Our target is a DUF4174 domain-containing protein from Aureimonas, and the binder is a nanobody. Every structure and effect here is computed, with candidates compared by their predicted interfaces and nothing measured.

The target sequence is: MDFHLLAPVLLASGVAASAGSLDALRWENRVLLFVSSEGGAADAERQEAFLRGRERDLAERQMTVIAVRGQDVRVLAGKAPRDLSADALRRETRVGDAPFVAVLIGLDGGVKWTSRTPTPLDEINAVIDAMPMRRAGLDR

The starting nanobody is: QVQLVESGGGLVRTGGSLRLSCAASGSLTPILQTKWYRQAPGLQREWIATITDEGGVVYASSVEGRFTGSRENEETVYLYLNNLEPEDTAVYYCEVAELIILRYYWGQGTQVTVSS

Computed backbone of the complex, before any changes:
């Protein structure tokens, strides 16, 4: 990379815009992101219902939970950057146009699991607990 | 275009075992996960296992301890069905999700029949 790429990227606000919306969470939190359109509203509500009352389990696994409904972004649990954009989150996670999609993003920022239907937290926890880093104790 | 072929079904007696396979053919694409479902006559399709690209396997409570999933390679996964019961009789399907654009593919299924 030549000096042009280093200098303008480091100095321009475009550096922050070109970074992933969830970069601040990398190596800090896992992310459960679920995205819905109008046609997926019932599925989004069921997904939230599966998470209700489970804050301790989410915190134990360093989870941030983000719901995107249309253009609205809600942080349901954990820490998250301010000013998250629904459009940016859809592009960066490549969830497509399905009425409802859930994705689990690991500590490294990669998508680790996805579902087109609402999923009970115990199943999501089992996926997290099967990850190599979780099994090896390399994270909290 | 990815095509999925399930195989390994058949007729077994109660207590028997089978190995199912799900093989993806066609263009090579990164595969995020493979899920196994089953559908018994007159019932809704039931999720039974998820195998991730990292090799983690998650099971439905109805089959945990009896079924074992594994990834052979990026294109093929197995599901070992042990201690089979007549209630396990179903058509077994696999579903694959691509990593890059989260497209989903599924196969035609393989019949498992468990006789008492």
């Amino acid at each position: 990379m030549d000096f042009h790429l280093l200098a303008p990227v480091l100095l321009a606000s475009g550096v922050a815009a070109s970074a992933g919306s969830l970069d601040a969470l990398r190596w800090e939190n896992r992310v459960l992101l679920f995205v819905s359109s109008e046609g997926g509203a019932a599925d989004a509500e069921r997904q939230e219902a599966f998470l209700r009352g489970r804050e301790r389990d989410l915190a134990e696994r360093q989870m941030t939970v983000i719901a995107v409904r249309g253009q609205d972004v809600r942080v349901l649990a954990g820490k998250a950057p301010r000013d998250l954009s629904a459009d940016a989150l859809r592009r960066e996670t490549r969830v497509g146009d399905a009425p409802f999609v859930a994705v689990l993003i690991g500590l490294d920022g990669g998508v680790k699991w996805t579902s087109r239907t609402p999923t009970p937290l115990d199943e999501i926890n089992a996926v997290i607990d099967a990850m190599p880093m979780r099994r090896a104790g390399l994270d909290r | 275009q990815v095509q999925l072929v399930e195989s390994g079904g058949g007729l077994v007696r109660t207590g028997g075992s089978l190995r199912l396979s799900c093989a993806a053919s066609g263009s090579l694409t990164p595969i995020l996960q493979t899920k196994w479902y089953r559908q018994a006559p007159g019932l809704q399709r039931e999720w039974i296992a998820t195998i991730t690209d990292e090799g983690g396997v998650v099971y439905a409570s109805s089959v945990e301890g009896r079924f074992t999933g594994s990834r052979e390679n990026e294109e093929t996964v197995y599901l070992y069905l042990n201690n089979l019961e007549p209630e396990d009789t179903a058509v077994y399907y696999c579903e694959v999700a691509e990593l890059i654009i989260l497209r989903y593919y599924w196969g035609q299924g393989t019949q498992v029949t468990v006789s008492s």

Numbering is sequential along each chain, with no antibody scheme. The site centers on the target's strand from K112 to S115, with V111 and R116 at its ends, a helix carrying E123, A126 and V127, and a nearby stretch around R94. At the outset, binder Q33 and K35 hydrogen-bond to the backbone of target T114, and binder framework residue W47 rests against target E123. Each candidate is made from the best design so far, which we call the parent.

We begin in CDR3. Applied to this binder, E95->S with L99->N is predicted to be very detrimental to binding. In the parent, these residues only graze target R116 and V111, respectively, yet the candidate has no reliable placement. Losing an acid near an arginine could matter, as could losing a greasy side chain near a valine. We keep the parent.

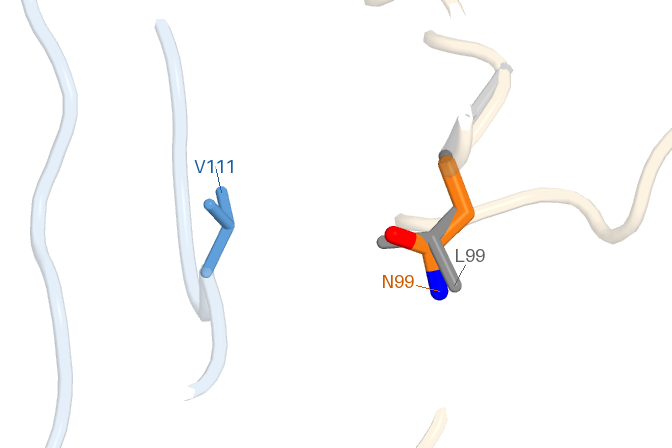
Binder L99->N beside target V111, with the old side chain gray, the new one orange and target residues blue. Throughout, dashed lines are the polar contacts of just the one model drawn; a bond that most other predictions lack is treated as absent in the text.

According to the structural model, V58->M with L102->E sharply decreases binding. Binder V58, in CDR2, sits against target A126 and V127, while L102, in CDR3, lies against target V95 and T114. No convincing complex forms. Burying a charge in place of leucine may be costly, but the longer methionine could also be responsible.

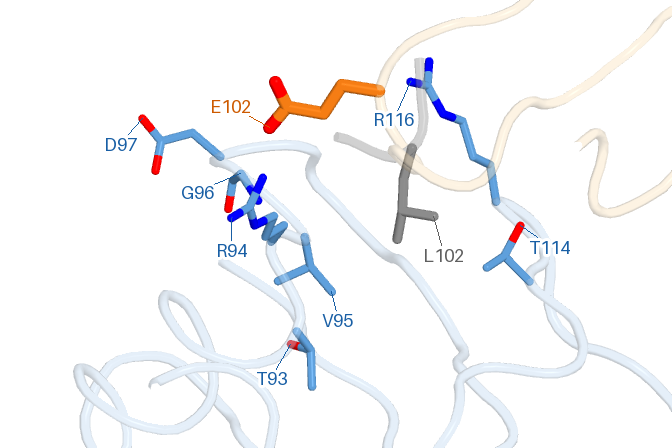
Binder L102->E with target T93 through D97, T114 and R116.

Next comes A97->S, and predicted binding is reduced. This CDR3 alanine only brushes target T114, and with serine the docking becomes uncertain. So light a contact does little to explain the loss.

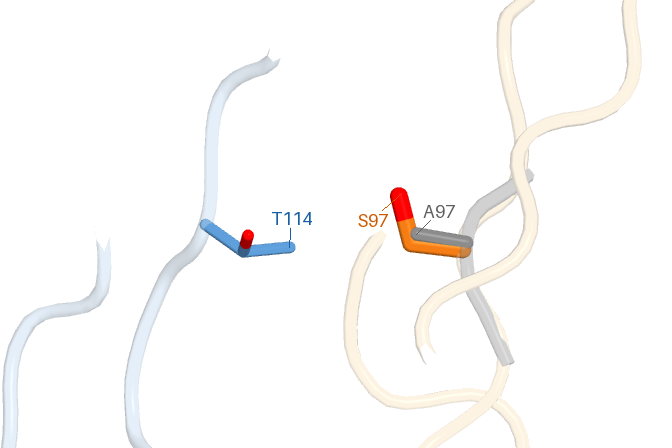
Binder A97->S beside target T114.

Following T50->K, L99->Y, L102->V and Y104->V, the target is expected to be bound far worse than by the parent. Binder T50, in CDR2, and L99 lie at the fringes of target W113 and V111. Enlarging them while shrinking L102 and Y104, the CDR3 tyrosine that hydrogen-bonds to target T114 and leans on R116, leaves no settled pose. We cannot separate the causes.

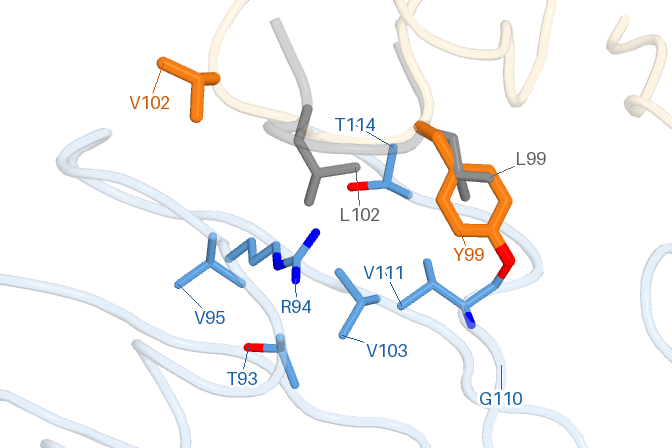
Binder L102->V and L99->Y, laid onto the parent's pose, near target T93, R94, V111 and T114.

The combination L32->F, Q33->P, G56->W and V58->F is predicted to be strongly detrimental. In CDR1, L32 covers target V111 through T114, and proline at 33 removes the side chain able to bond to the target backbone. In CDR2, large rings replace small residues facing target A126, V127 and A130. The model cannot place this candidate with confidence, perhaps through crowding or the lost bond.

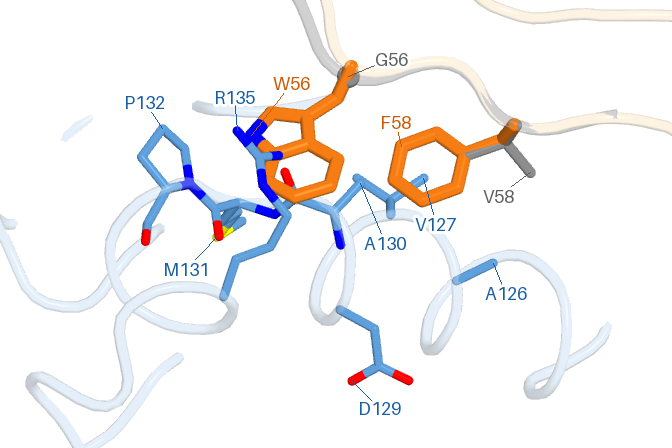
Binder V58->F and G56->W, laid onto the parent's pose, near target A126, V127 and A130.

According to the model, I101->T greatly increases binding. Both side chains only skim target R94, so the differences lie around them. Binder I100 gains a backbone hydrogen bond to target R94, binder L102 trades target T114 for T93, and binder Q33 settles against target W113. A smaller, more polar residue may let CDR3 seat itself better. This becomes the parent.

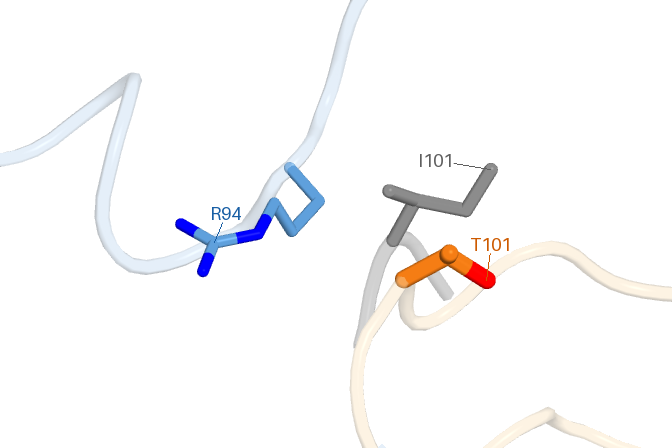
Binder I101->T beside target R94.

Predicted binding after Q33->E is greatly reduced. The glutamine lies against target W113 and T114 and bonds to the T114 backbone, whereas the glutamate candidate has no dependable pose. Glutamate has a similar shape but is charged and cannot donate a side-chain hydrogen bond, which this parent may accommodate poorly.

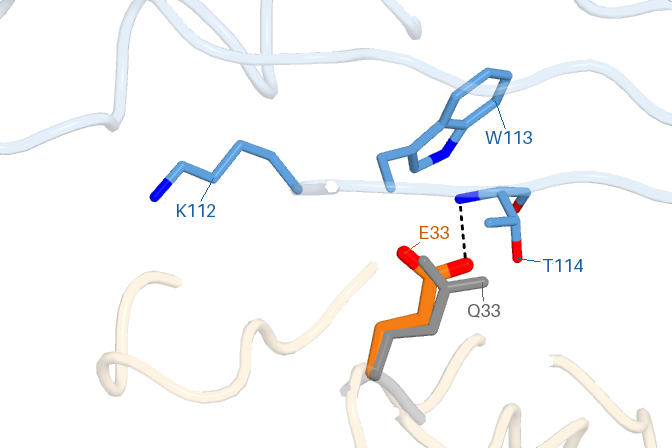
Binder Q33->E with target K112, W113 and T114.

Following T50->S, we expect the target to be bound worse than by the parent. Either residue makes only glancing contact with target E123, but binder E54 stops lying against target K112. The missing methyl group may help support CDR2.

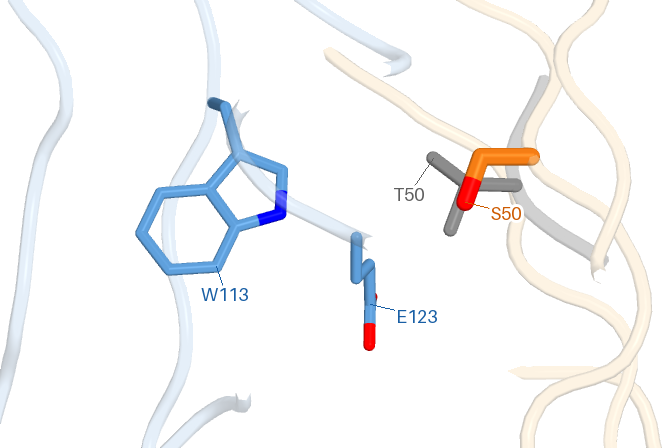
Binder T50->S with target W113 and E123.

Applied alone, L32->F is predicted to be detrimental. Phenylalanine covers the same target stretch as leucine, V111 through T114, while binder L102 loses target T93. The extra bulk finds no new partner and may nudge CDR3 aside.

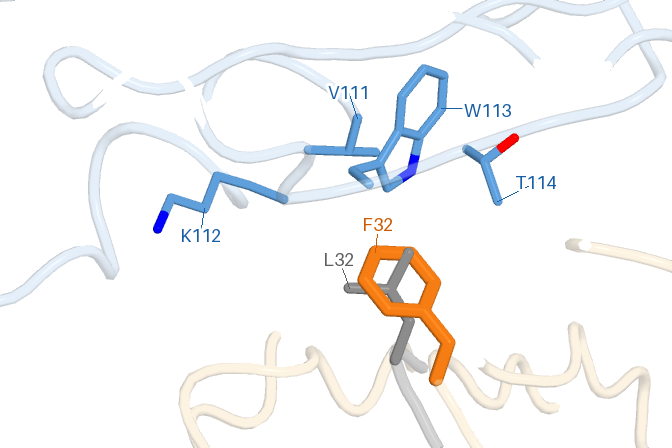
Binder L32->F with target V111 through T114.

In the structural model, L102->F sharply decreases binding. The ring meets target T93, R94 and V111, just as leucine does, while binder E54 loses its close fit against target K112. These contacts hardly explain so large a drop, though a rigid ring may suit the space less well.

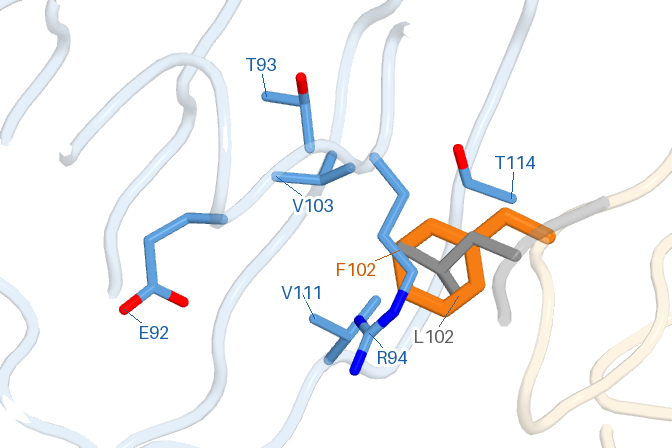
Binder L102->F among target T93, R94, V103, V111 and T114.

After K35->E, E54->D, V58->M and L102->Q, predicted binding is greatly reduced, with no trustworthy pose. Binder position 35 loses the amine that bonds to the target T114 backbone, the acid paired with target K112 is shortened, and both hydrophobic contacts are altered. Any of these could contribute.

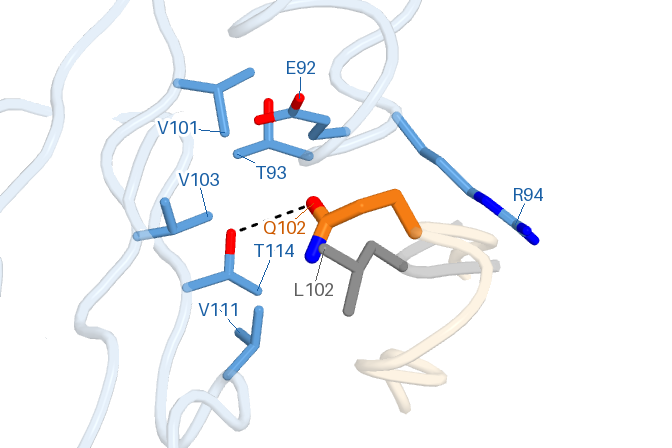
Binder L102->Q among target T93, R94, V103, V111 and T114.

Following Y104->K, the target should be bound far worse, by the model's estimate. The tyrosine lies along target T114 to R116, hydrogen-bonding to T114 and to the S115 backbone. With lysine, the placement is unresolved. Plausibly the flat ring is missed, and a positive charge is unwelcome beside target R116.

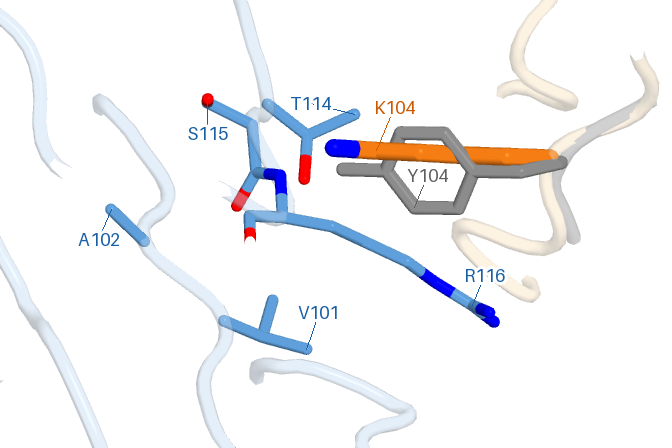
Binder Y104->K, laid onto the parent's pose, near target T114, S115 and R116.

Applied together, L32->V and E54->N are predicted to be beneficial. Valine gives up steady contact with the target strand, and asparagine exchanges the salt bridge to target K112 for contact with P132. Meanwhile, binder L99 moves onto target V111, K112 and W113. Shrinking residue 32 may make room for it, although neither mutation is tested alone. Both carry forward.

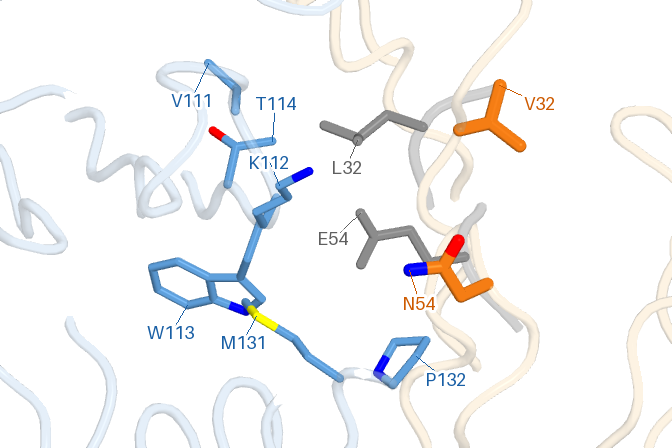
Binder E54->N and L32->V with target V111 through T114, M131 and P132.

According to the model, N54->F, L99->H, L102->I and Y104->V together decrease binding. The phenylalanine reaches target K112, V127, A130 and M131, but histidine retains only a faint touch on target V111. Isoleucine keeps target T114 and gains a backbone bond to R116 while leaving T93, R94 and V103, and valine loses the tyrosine's hydrogen bonds. Even with binder V32 and I100 adding contacts, the gains apparently fall short of the losses.

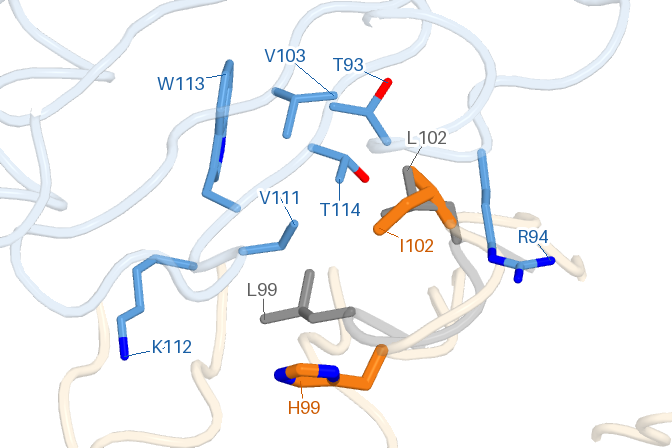
Binder L102->I and L99->H with target T93, R94, V103 and V111 through T114.

With T50->S, N54->H, V58->L and Y104->H, predicted binding is greatly reduced. The CDR2 mutations face target E123, P132 and the A126 and V127 patch, while histidine is shorter than the tyrosine that reaches target T114 and S115. No firm pose emerges. Serine at 50 was unfavorable alone, but we cannot apportion the blame here.

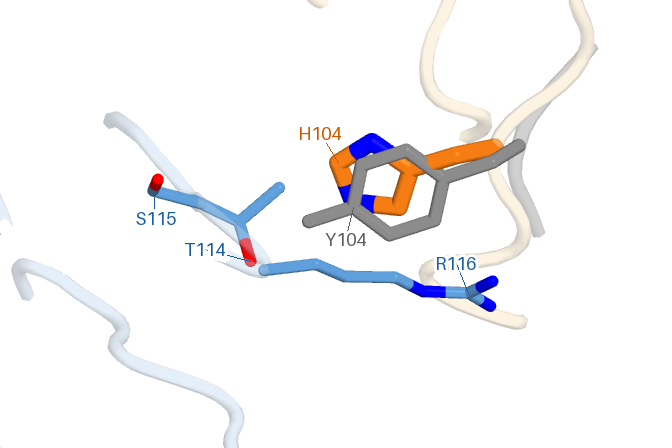
Binder Y104->H, laid onto the parent's pose, near target T114, S115 and R116.

Following Q33->I, V58->I, L102->I and Y104->R, the target is expected to be bound far worse, and the docking is again uncertain. Isoleucine at 33 has no polar group for the target T114 backbone, and arginine brings like charge toward target R116. The other two mutations subtly reshape hydrophobic contacts.

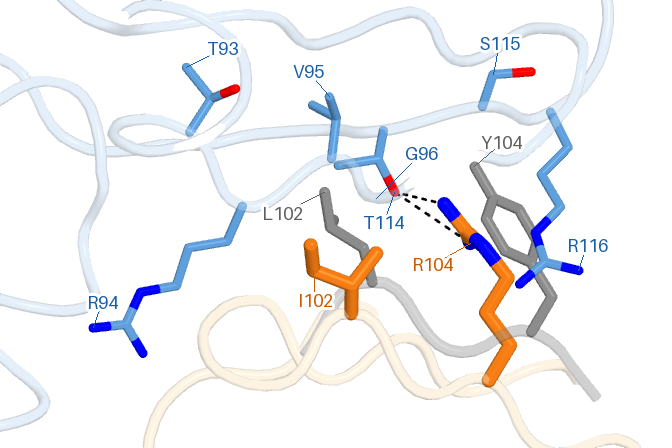
Binder L102->I and Y104->R with target T93 through G96 and T114 through R116.

The set Q33->R, T101->K, L102->G and Y104->N is predicted to be very detrimental, with no credible placement. It strips away the leucine and tyrosine flanking target T114, lengthens the residue bonded to its backbone, and puts lysine near target R94. Lost surface and charge repulsion are both plausible causes.

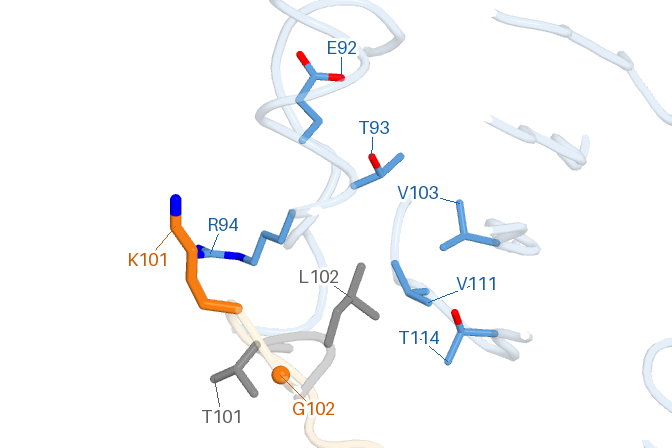
Binder L102->G and T101->K, laid onto the parent's pose, near target T93, R94, V103 and T114.

According to the model, I31->G, Q33->E, N54->E and I100->R together increase binding. Binder E54 restores the salt bridge to target K112 while keeping P132, and E33 preserves the contact with target W113 and the bond to the T114 backbone. Binder position 31 still has no steady contact, and R100 only grazes target R94. Binder L99 loses target T114, and Y104 its bond to target S115. The salt bridge may help, but no mutation is isolated. Notice that Q33->E, so damaging alone in an earlier parent, is tolerated in this setting. All four are kept.

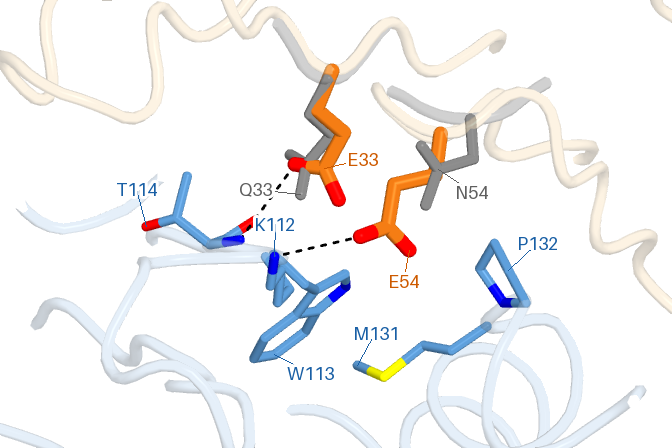
Binder Q33->E and N54->E with target K112 through T114, M131 and P132.

That candidate is the best overall, with a confidently modelled interface and far better predicted binding than the start. It carries I31->G, L32->V, Q33->E, I100->R and I101->T, with position 54 back at glutamate.

Its sequence is: QVQLVESGGGLVRTGGSLRLSCAASGSLTPGVETKWYRQAPGLQREWIATITDEGGVVYASSVEGRFTGSRENEETVYLYLNNLEPEDTAVYYCEVAELRTLRYYWGQGTQVTVSS

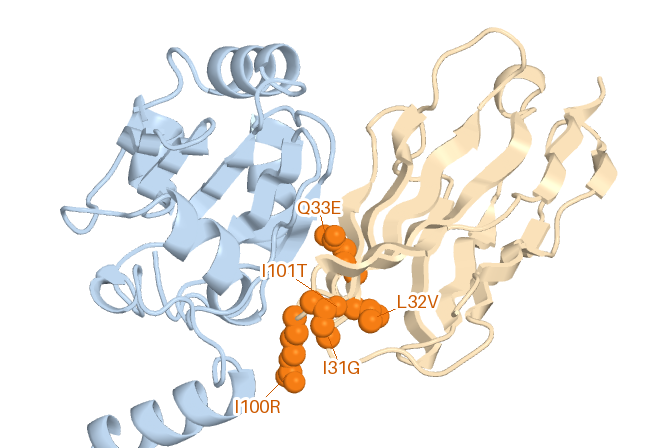
The final complex, with the target pale blue, the binder pale orange and side chains that differ from the start as orange spheres.

So what does this target want? The predictions favor a binder that grips the strand around target T114, with polar side chains at 33 and 35 bonding to its backbone and tyrosine at 104 spanning target T114 and R116. They favor leucine at 99 against target V111 to W113, and leucine at 102 against target R94, V95, V103 and T114. Around this core, the best design has acids at 54 and 95 paired with target K112 and R116, though asparagine also serves at 54. Binder V58 and W47 cover the target helix. Threonine at 101 is the clearest single gain, despite scarcely contacting the target.

The predictions disfavor phenylalanine at 32 or 102, lysine at 104, and serine at 50 or 97. Every candidate that replaces L99, L102, Y104 or V58 fares worse, though most carry other mutations too. And as position 33 shows, a mutation's predicted effect can depend on the residues around it.